Side-chain replacements in a nanobody designed against a resolvase

Target, the resolvase from Nodosilinea sp. LEGE 07088: MGATAEDAMPLLSVEAVQKYLNRSRASVYRYANTDPDLLNPPYDSTKLNPEVRRDKDDPLEFRPQEVRRFAEEVLGLHPTIQIQPPEETLTHDLMRQMLQELRAIRELLEGREME

Starting nanobody, numbered sequentially rather than by an antibody scheme: QVQLVESGGGLVQAGGSLRLSCVVSGSDLDDYDVGWYRQAPGKQRELVAAIEIDGHLRYVDSVKGRFTISKDNAKKTVYLQMNSLKPEDTADYFCNLVADDEYGRSVWGQGTQVTVSS

All structures and outcomes are computed rather than measured, each effect coming from a comparison of predicted interfaces.

Design 1 changes nanobody Glu52 to Leu in CDR2, with Val98 to Gly and Asp101 to Glu in CDR3. It is predicted to engage the target less well than the starting design, which remains the incumbent. Glu52 forms salt bridges with target Arg23 and Arg30 and a hydrogen bond with target Tyr31, while Val98 rests against target Ala26 and Arg30, and Asp101 is peripheral. The variant has no reliable pose, but lost charge pairing and packing are plausible causes.

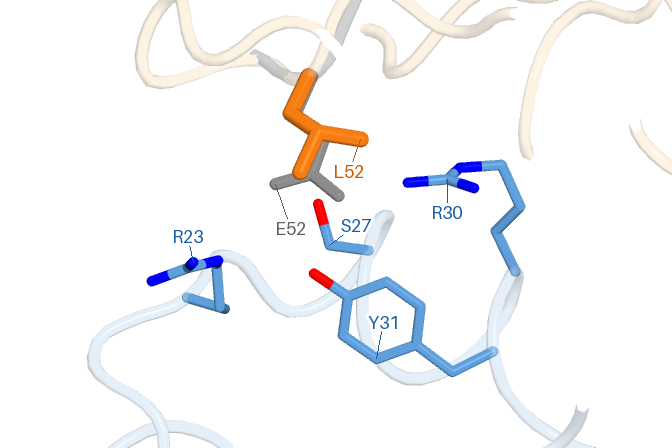
Glu52 to Leu, overlaid on the incumbent's pose, with the old side chain gray, the new one orange, and target Arg23, Ser27, Arg30 and Tyr31 blue. In every panel, a dashed line is a polar contact in that particular model; some don't hold up in repeat predictions, and the text doesn't count them.

Design 2, built from the incumbent by changing Ala50 to Ser in CDR2, is predicted to be a much weaker binder. Ala50 only grazes target Arg30, and the serine variant cannot be placed with confidence. So slight a contact does not explain so large an effect.

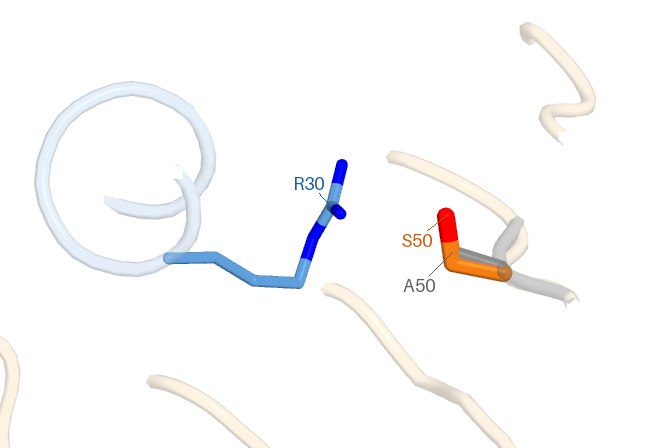
Ala50 to Ser beside target Arg30, overlaid on the incumbent's pose.

For design 3, Asp100 to Val and Glu102 to Asn in CDR3, predicted affinity is far lower than the incumbent's. Asp100 hydrogen-bonds to the backbone of target Arg25 and Ala26, whereas Glu102 bonds to target Tyr29 through its own backbone. No dependable pose emerges. Valine cannot accept those side-chain hydrogen bonds, making it the likelier cause, though neither replacement is isolated.

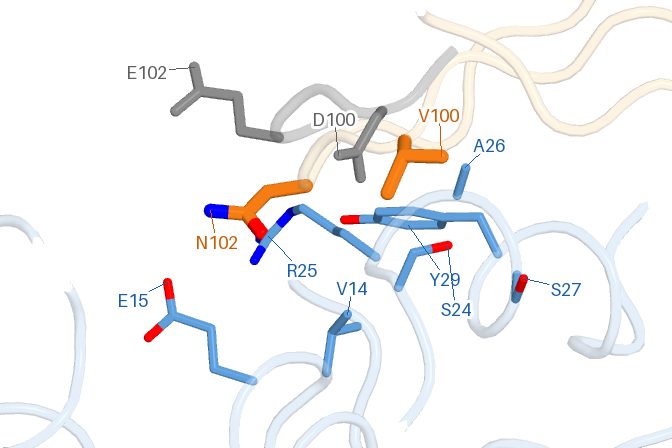
Asp100 to Val and Glu102 to Asn near target Arg25, Ala26 and Tyr29, overlaid on the incumbent's pose.

With Arg58 to Gln in CDR2, design 4, the modelled hold on the target tightens. The arginine lies against target Tyr31 and Leu75, and the glutamine instead hydrogen-bonds to target Arg30. A neutral amide probably suits this arginine-rich surface better than another positive charge. This design becomes the incumbent.

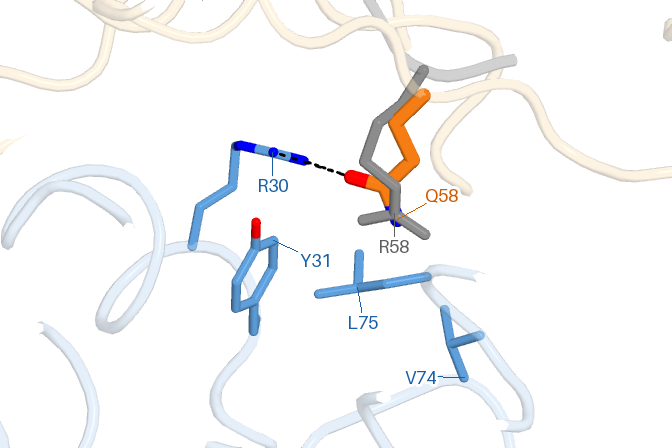
Arg58 to Gln with target Arg30, Tyr31, Val74 and Leu75.

With Glu52 to Ala, Val98 to Met and Tyr103 to Asp in place, design 5 is predicted to engage the target less well than the incumbent. Met98 keeps the valine's partners and adds target Tyr29, but Ala52 only brushes target Ser27 and Arg30, and Asp103 has no consistent partner. Among other adjustments, nanobody Ile53 loses its packing against target Ser24. The missing salt bridges at position 52 probably outweigh any gain.

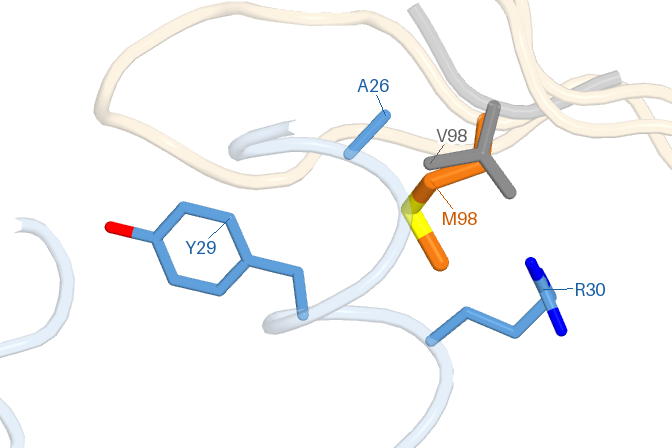
Val98 to Met with target Ala26, Tyr29 and Arg30.

Design 6 adds Asp54 to Phe in CDR2 and Asp100 to Glu to the incumbent, and is the stronger predicted binder. Where Asp54 scarcely reaches the target loop of Asn22, Arg23 and Ser24, the phenylalanine packs along it. Glu100 preserves the hydrogen bonds to the backbone of target Arg25 and Ala26, and its longer side chain also lies against Arg25. Either gain in packing could be responsible, and both replacements are carried forward.

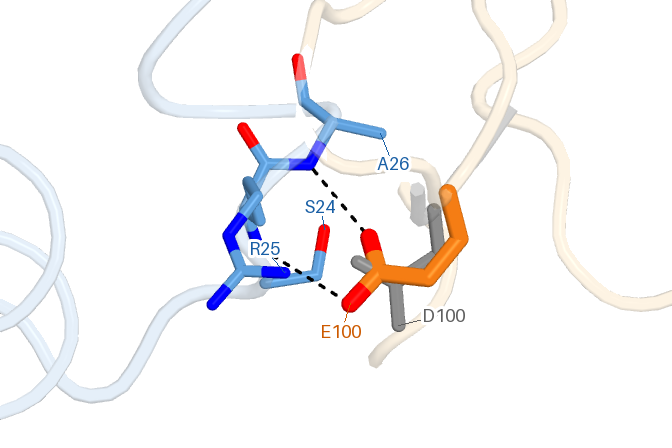
Asp100 to Glu with target Ser24, Arg25 and Ala26.

Design 7, Glu52 to Tyr with Tyr103 to His, has far lower computed affinity than the incumbent. Its binding position is uncertain. Tyr103 has only a glancing contact with target Tyr29 to lose, so suspicion falls on position 52, where a bulky neutral ring replaces the carboxylate that pairs with target Arg23 and Arg30.

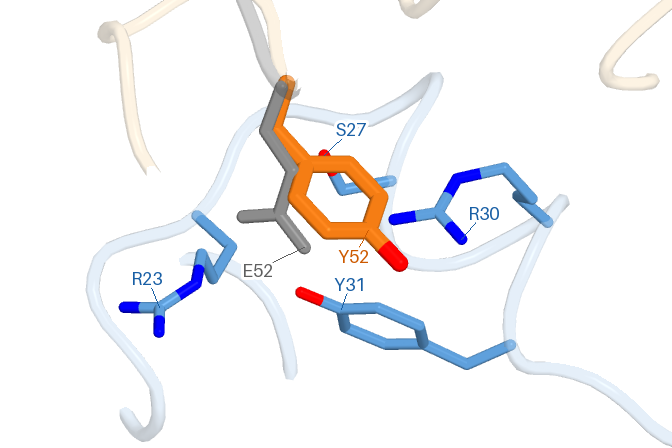
Glu52 to Tyr among target Arg23, Ser27, Arg30 and Tyr31, overlaid on the incumbent's pose.

With Asp33 to Ile in CDR1 and Glu52 to Tyr, design 8, the predicted hold loosens greatly. In the incumbent, Asp33 sits against the target helix, hydrogen-bonding to its Ser27 and forming a salt bridge with its Arg30. The variant, which has no reliable pose, removes both acidic partners of that arginine, a likely reason for the loss.

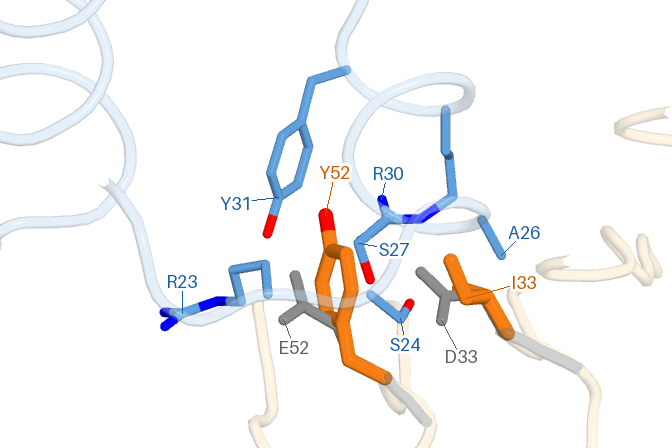
Asp33 to Ile and Glu52 to Tyr near target Arg23, Ser27, Arg30 and Tyr31, overlaid on the incumbent's pose.

Design 9 carries Glu52 to Ile, His56 to Asp and Tyr103 to Leu, and is expected to engage the target far less well than the incumbent. It cannot be positioned confidently. Besides the salt bridges of Glu52, it gives up the CDR2 histidine that packs against and hydrogen-bonds to target Arg23. Designs with Leu, Ala, Tyr or Ile at position 52 all lose ground, suggesting that the charge matters, although each includes other replacements.

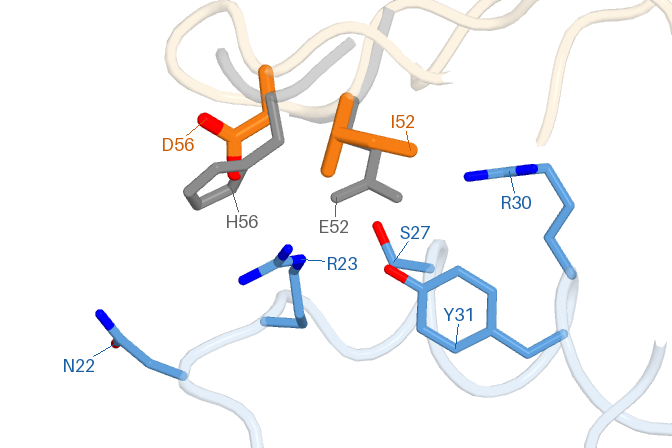
Glu52 to Ile and His56 to Asp near target Arg23, Arg30 and Tyr31, overlaid on the incumbent's pose.

Design 10, made from the incumbent with Phe54 to Arg, His56 to Leu and Val98 to Phe, is by far the weaker predicted binder. Arg54 hydrogen-bonds to target Asn22 but packs only against Arg23 of that loop, and Leu56 touches the same arginine without a hydrogen bond. Phe98 trades target Ala26 for Tyr29. Despite some new CDR3 packing, nanobody Glu100 loses its bonds to the target backbone, and the added contacts apparently do not compensate.

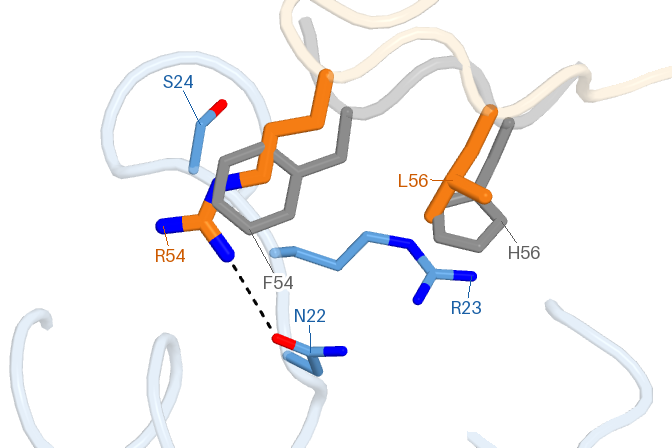
Phe54 to Arg and His56 to Leu with target Asn22, Arg23 and Ser24.

For design 11, His56 to Arg alone, predicted affinity is far below the incumbent's. The histidine's partner is target Arg23, and the new side chain's contacts cannot be assigned reliably. Charge repulsion may contribute, but designs with Asp or Leu here also fare poorly, so the histidine's particular shape and hydrogen bonding may be what counts.

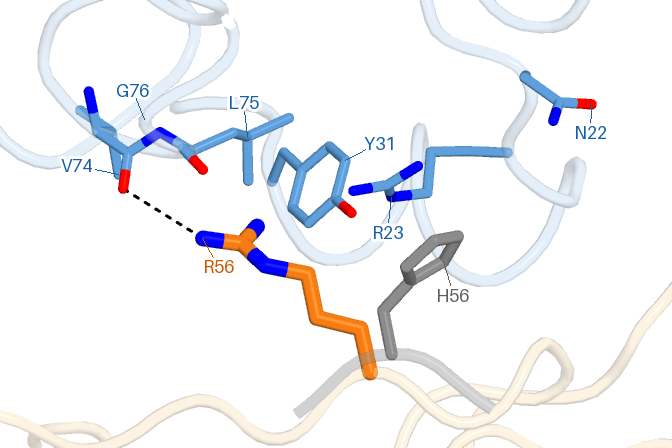
His56 to Arg with target Asn22, Arg23, Tyr31 and Leu75.

With Phe54 to Ile and, in CDR3, Gly104 to Thr, the modelled hold of design 12 loosens sharply. Ile54 retains packing only against target Arg23, and Thr104 lacks even the glycine's faint contact with target Tyr29. The pose shifts, and the backbone of nanobody Glu102 loses its bond to that tyrosine. Reduced coverage of the target loop and lost glycine flexibility are both possible causes.

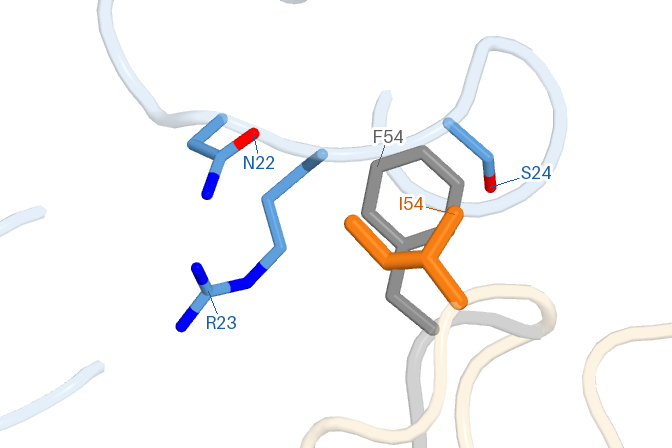
Phe54 to Ile with target Asn22, Arg23 and Ser24.

With Ile53 to Leu, His56 to Glu and Glu102 to Val in place, design 13 is predicted to engage the target much less well than the incumbent. The original residues contact target Ser24, Arg23 and Tyr29, respectively, and the variant yields no trustworthy pose. The cause cannot be assigned, but offering target Arg23 another acid is evidently not enough in this combination.

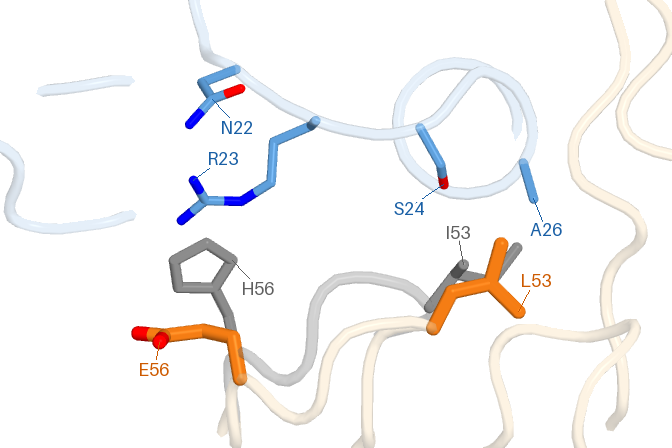
His56 to Glu and Ile53 to Leu near target Arg23 and Ser24, overlaid on the incumbent's pose.

Design 14, derived from the incumbent by Phe54 to Ala and Gly104 to Asp, is computed to bind far more weakly. Its placement is unresolved. A methyl group is probably too small to cover target Asn22, Arg23 and Ser24 as the ring does, although, as in design 12, the loss of Gly104 confounds that reading.

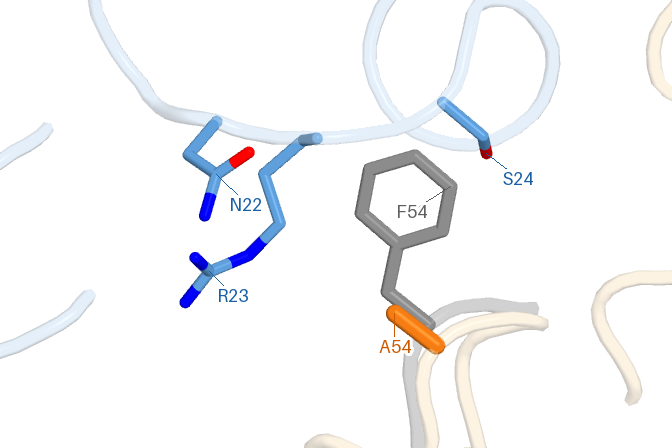
Phe54 to Ala beside target Asn22, Arg23 and Ser24, overlaid on the incumbent's pose.

Design 15, Glu100 to Ile alone, has far lower predicted affinity than the incumbent. No reliable pose is found. The glutamate bonds to the backbone of target Arg25 and Ala26 at the start of a helix, where exposed amide groups typically welcome a carboxylate. A need for such an acceptor would explain why Asp and Glu are accommodated while the Val and Ile designs fall behind.

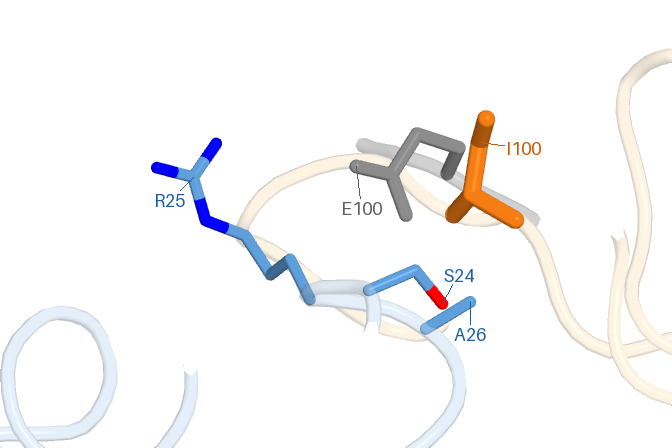
Glu100 to Ile beside target Ser24, Arg25 and Ala26, overlaid on the incumbent's pose.

With Asp28 to Thr in CDR1, and Ala99 to Ser and Asp101 to Trp in CDR3, the predicted hold of design 16 tightens. Position 28 makes no persistent contact in either form, and position 99 still only skims target Ala26. Trp101 packs against target Arg25, which the aspartate hardly reaches. Nanobody Tyr103 now packs against target Tyr29, while Glu102 loses its backbone bond to it. Tryptophan's broad ring pairs well with arginine and may explain the gain, but it is not tested alone. All three replacements enter the incumbent.

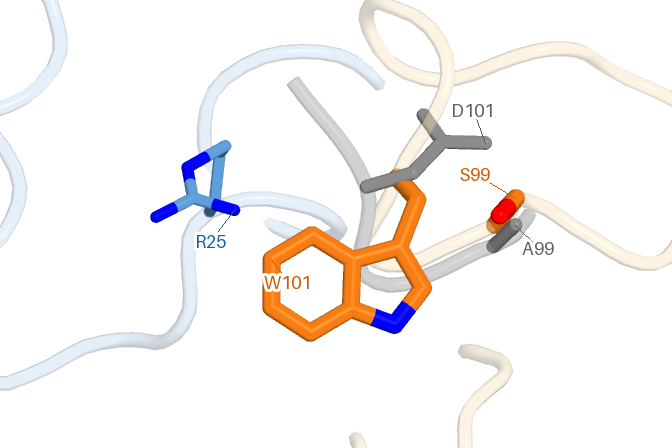
Asp101 to Trp and Ala99 to Ser with target Arg25.

Design 17 carries Asp33 to Glu, Ile53 to Phe and Tyr103 to Phe, and is predicted to engage the target far less well than the incumbent. Its pose is uncertain. Asp33 fits against target Ala26, Ser27 and Arg30, and Ile53 against target Ser24, so larger side chains may crowd these sites. Position 103 also loses its hydroxyl near target Tyr29.

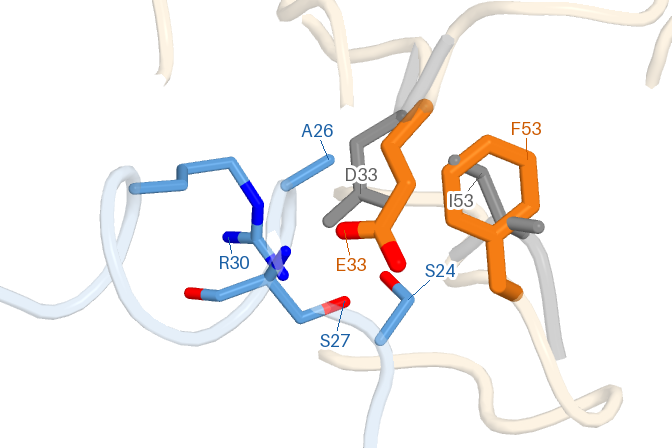
Asp33 to Glu and Ile53 to Phe near target Ser24, Ala26, Ser27 and Arg30, overlaid on the incumbent's pose.

Design 18, built on the incumbent with Asp33 to Glu, Ser99 to Thr and Tyr103 to Phe, is a much weaker predicted binder. It has no dependable pose despite these conservative changes, and Ser99 has little contact to lose. The overlap with design 17 suggests that the length of the acid at position 33, the hydroxyl of Tyr103, or both are important.

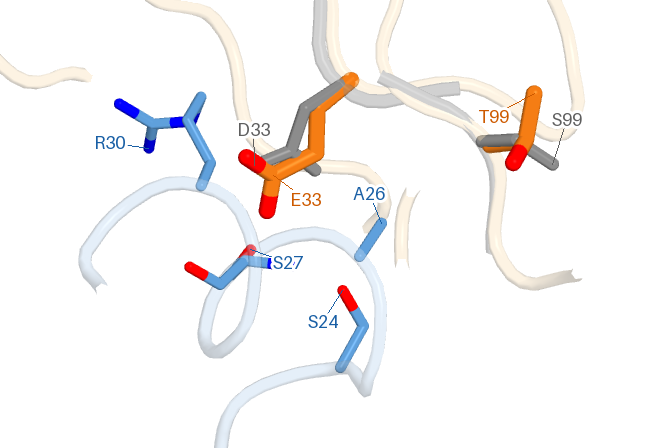
Asp33 to Glu and Ser99 to Thr near target Ala26, Ser27 and Arg30, overlaid on the incumbent's pose.

For design 19, Val98 to Glu alone, expected affinity is far lower than the incumbent's. Valine packs against target Ala26 and Arg30, and the variant cannot be placed reliably. Despite the nearby arginine, this site seems to prefer a compact nonpolar group, consistent with the setbacks of the designs containing Gly, Met or Phe here.

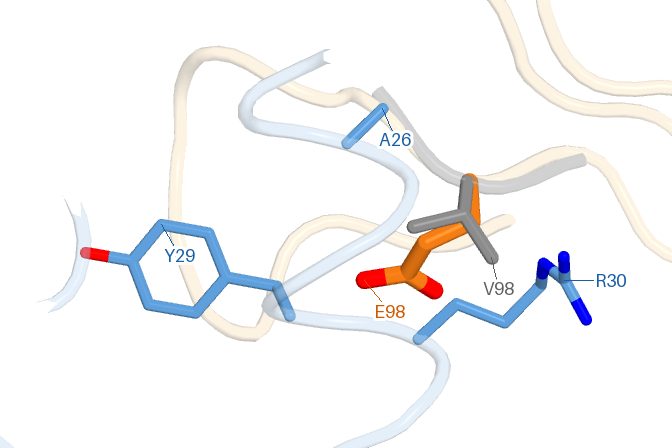
Val98 to Glu near target Ala26, Tyr29 and Arg30, overlaid on the incumbent's pose.

The best overall is design 16, which carries Asp28 to Thr, Asp54 to Phe, Arg58 to Gln, Ala99 to Ser, Asp100 to Glu and Asp101 to Trp. Its interface is modelled with confidence, and it is predicted to bind far better than the starting nanobody.

Final sequence: QVQLVESGGGLVQAGGSLRLSCVVSGSTLDDYDVGWYRQAPGKQRELVAAIEIFGHLQYVDSVKGRFTISKDNAKKTVYLQMNSLKPEDTADYFCNLVSEWEYGRSVWGQGTQVTVSS

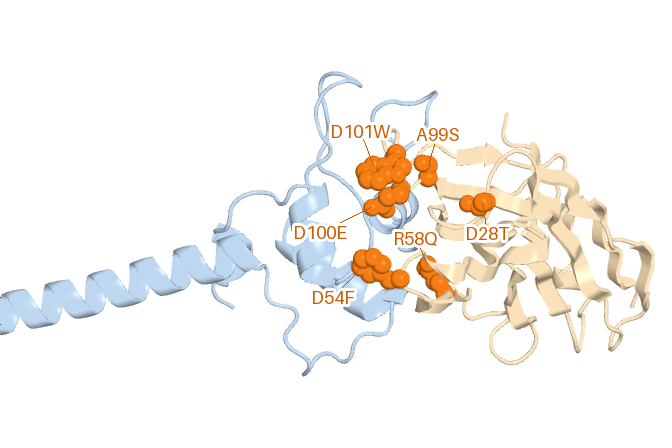
The whole final complex, with the target pale blue, the nanobody pale orange and the side chains that differ from the start as orange spheres.

The predictions favor a binder that meets the target's arginine-rich loop and helix, from Asn22 to Tyr31, with precisely placed acids. Nanobody Asp33 serves target Ser27 and Arg30, Glu52 bridges target Arg23 and Arg30, and a carboxylate at position 100 caps the start of the helix. His56 and a neutral Gln58 add hydrogen bonds to the same arginines. Around this polar core, the favored design has compact nonpolar residues at Ala50, Ile53 and Val98, and aromatic rings at positions 54, 101 and 103, which cover the target's loop, Arg25 and Tyr29, respectively.

Single replacements argue against arginine at binder positions 56 and 58, serine at 50, glutamate at 98 and isoleucine at 100. Combined replacements argue, less directly, against removing the charge at 52, altering Asp33 or giving up the ring at 54. Negative charge is thus favored where it meets a specific partner, with nonpolar and aromatic packing around it.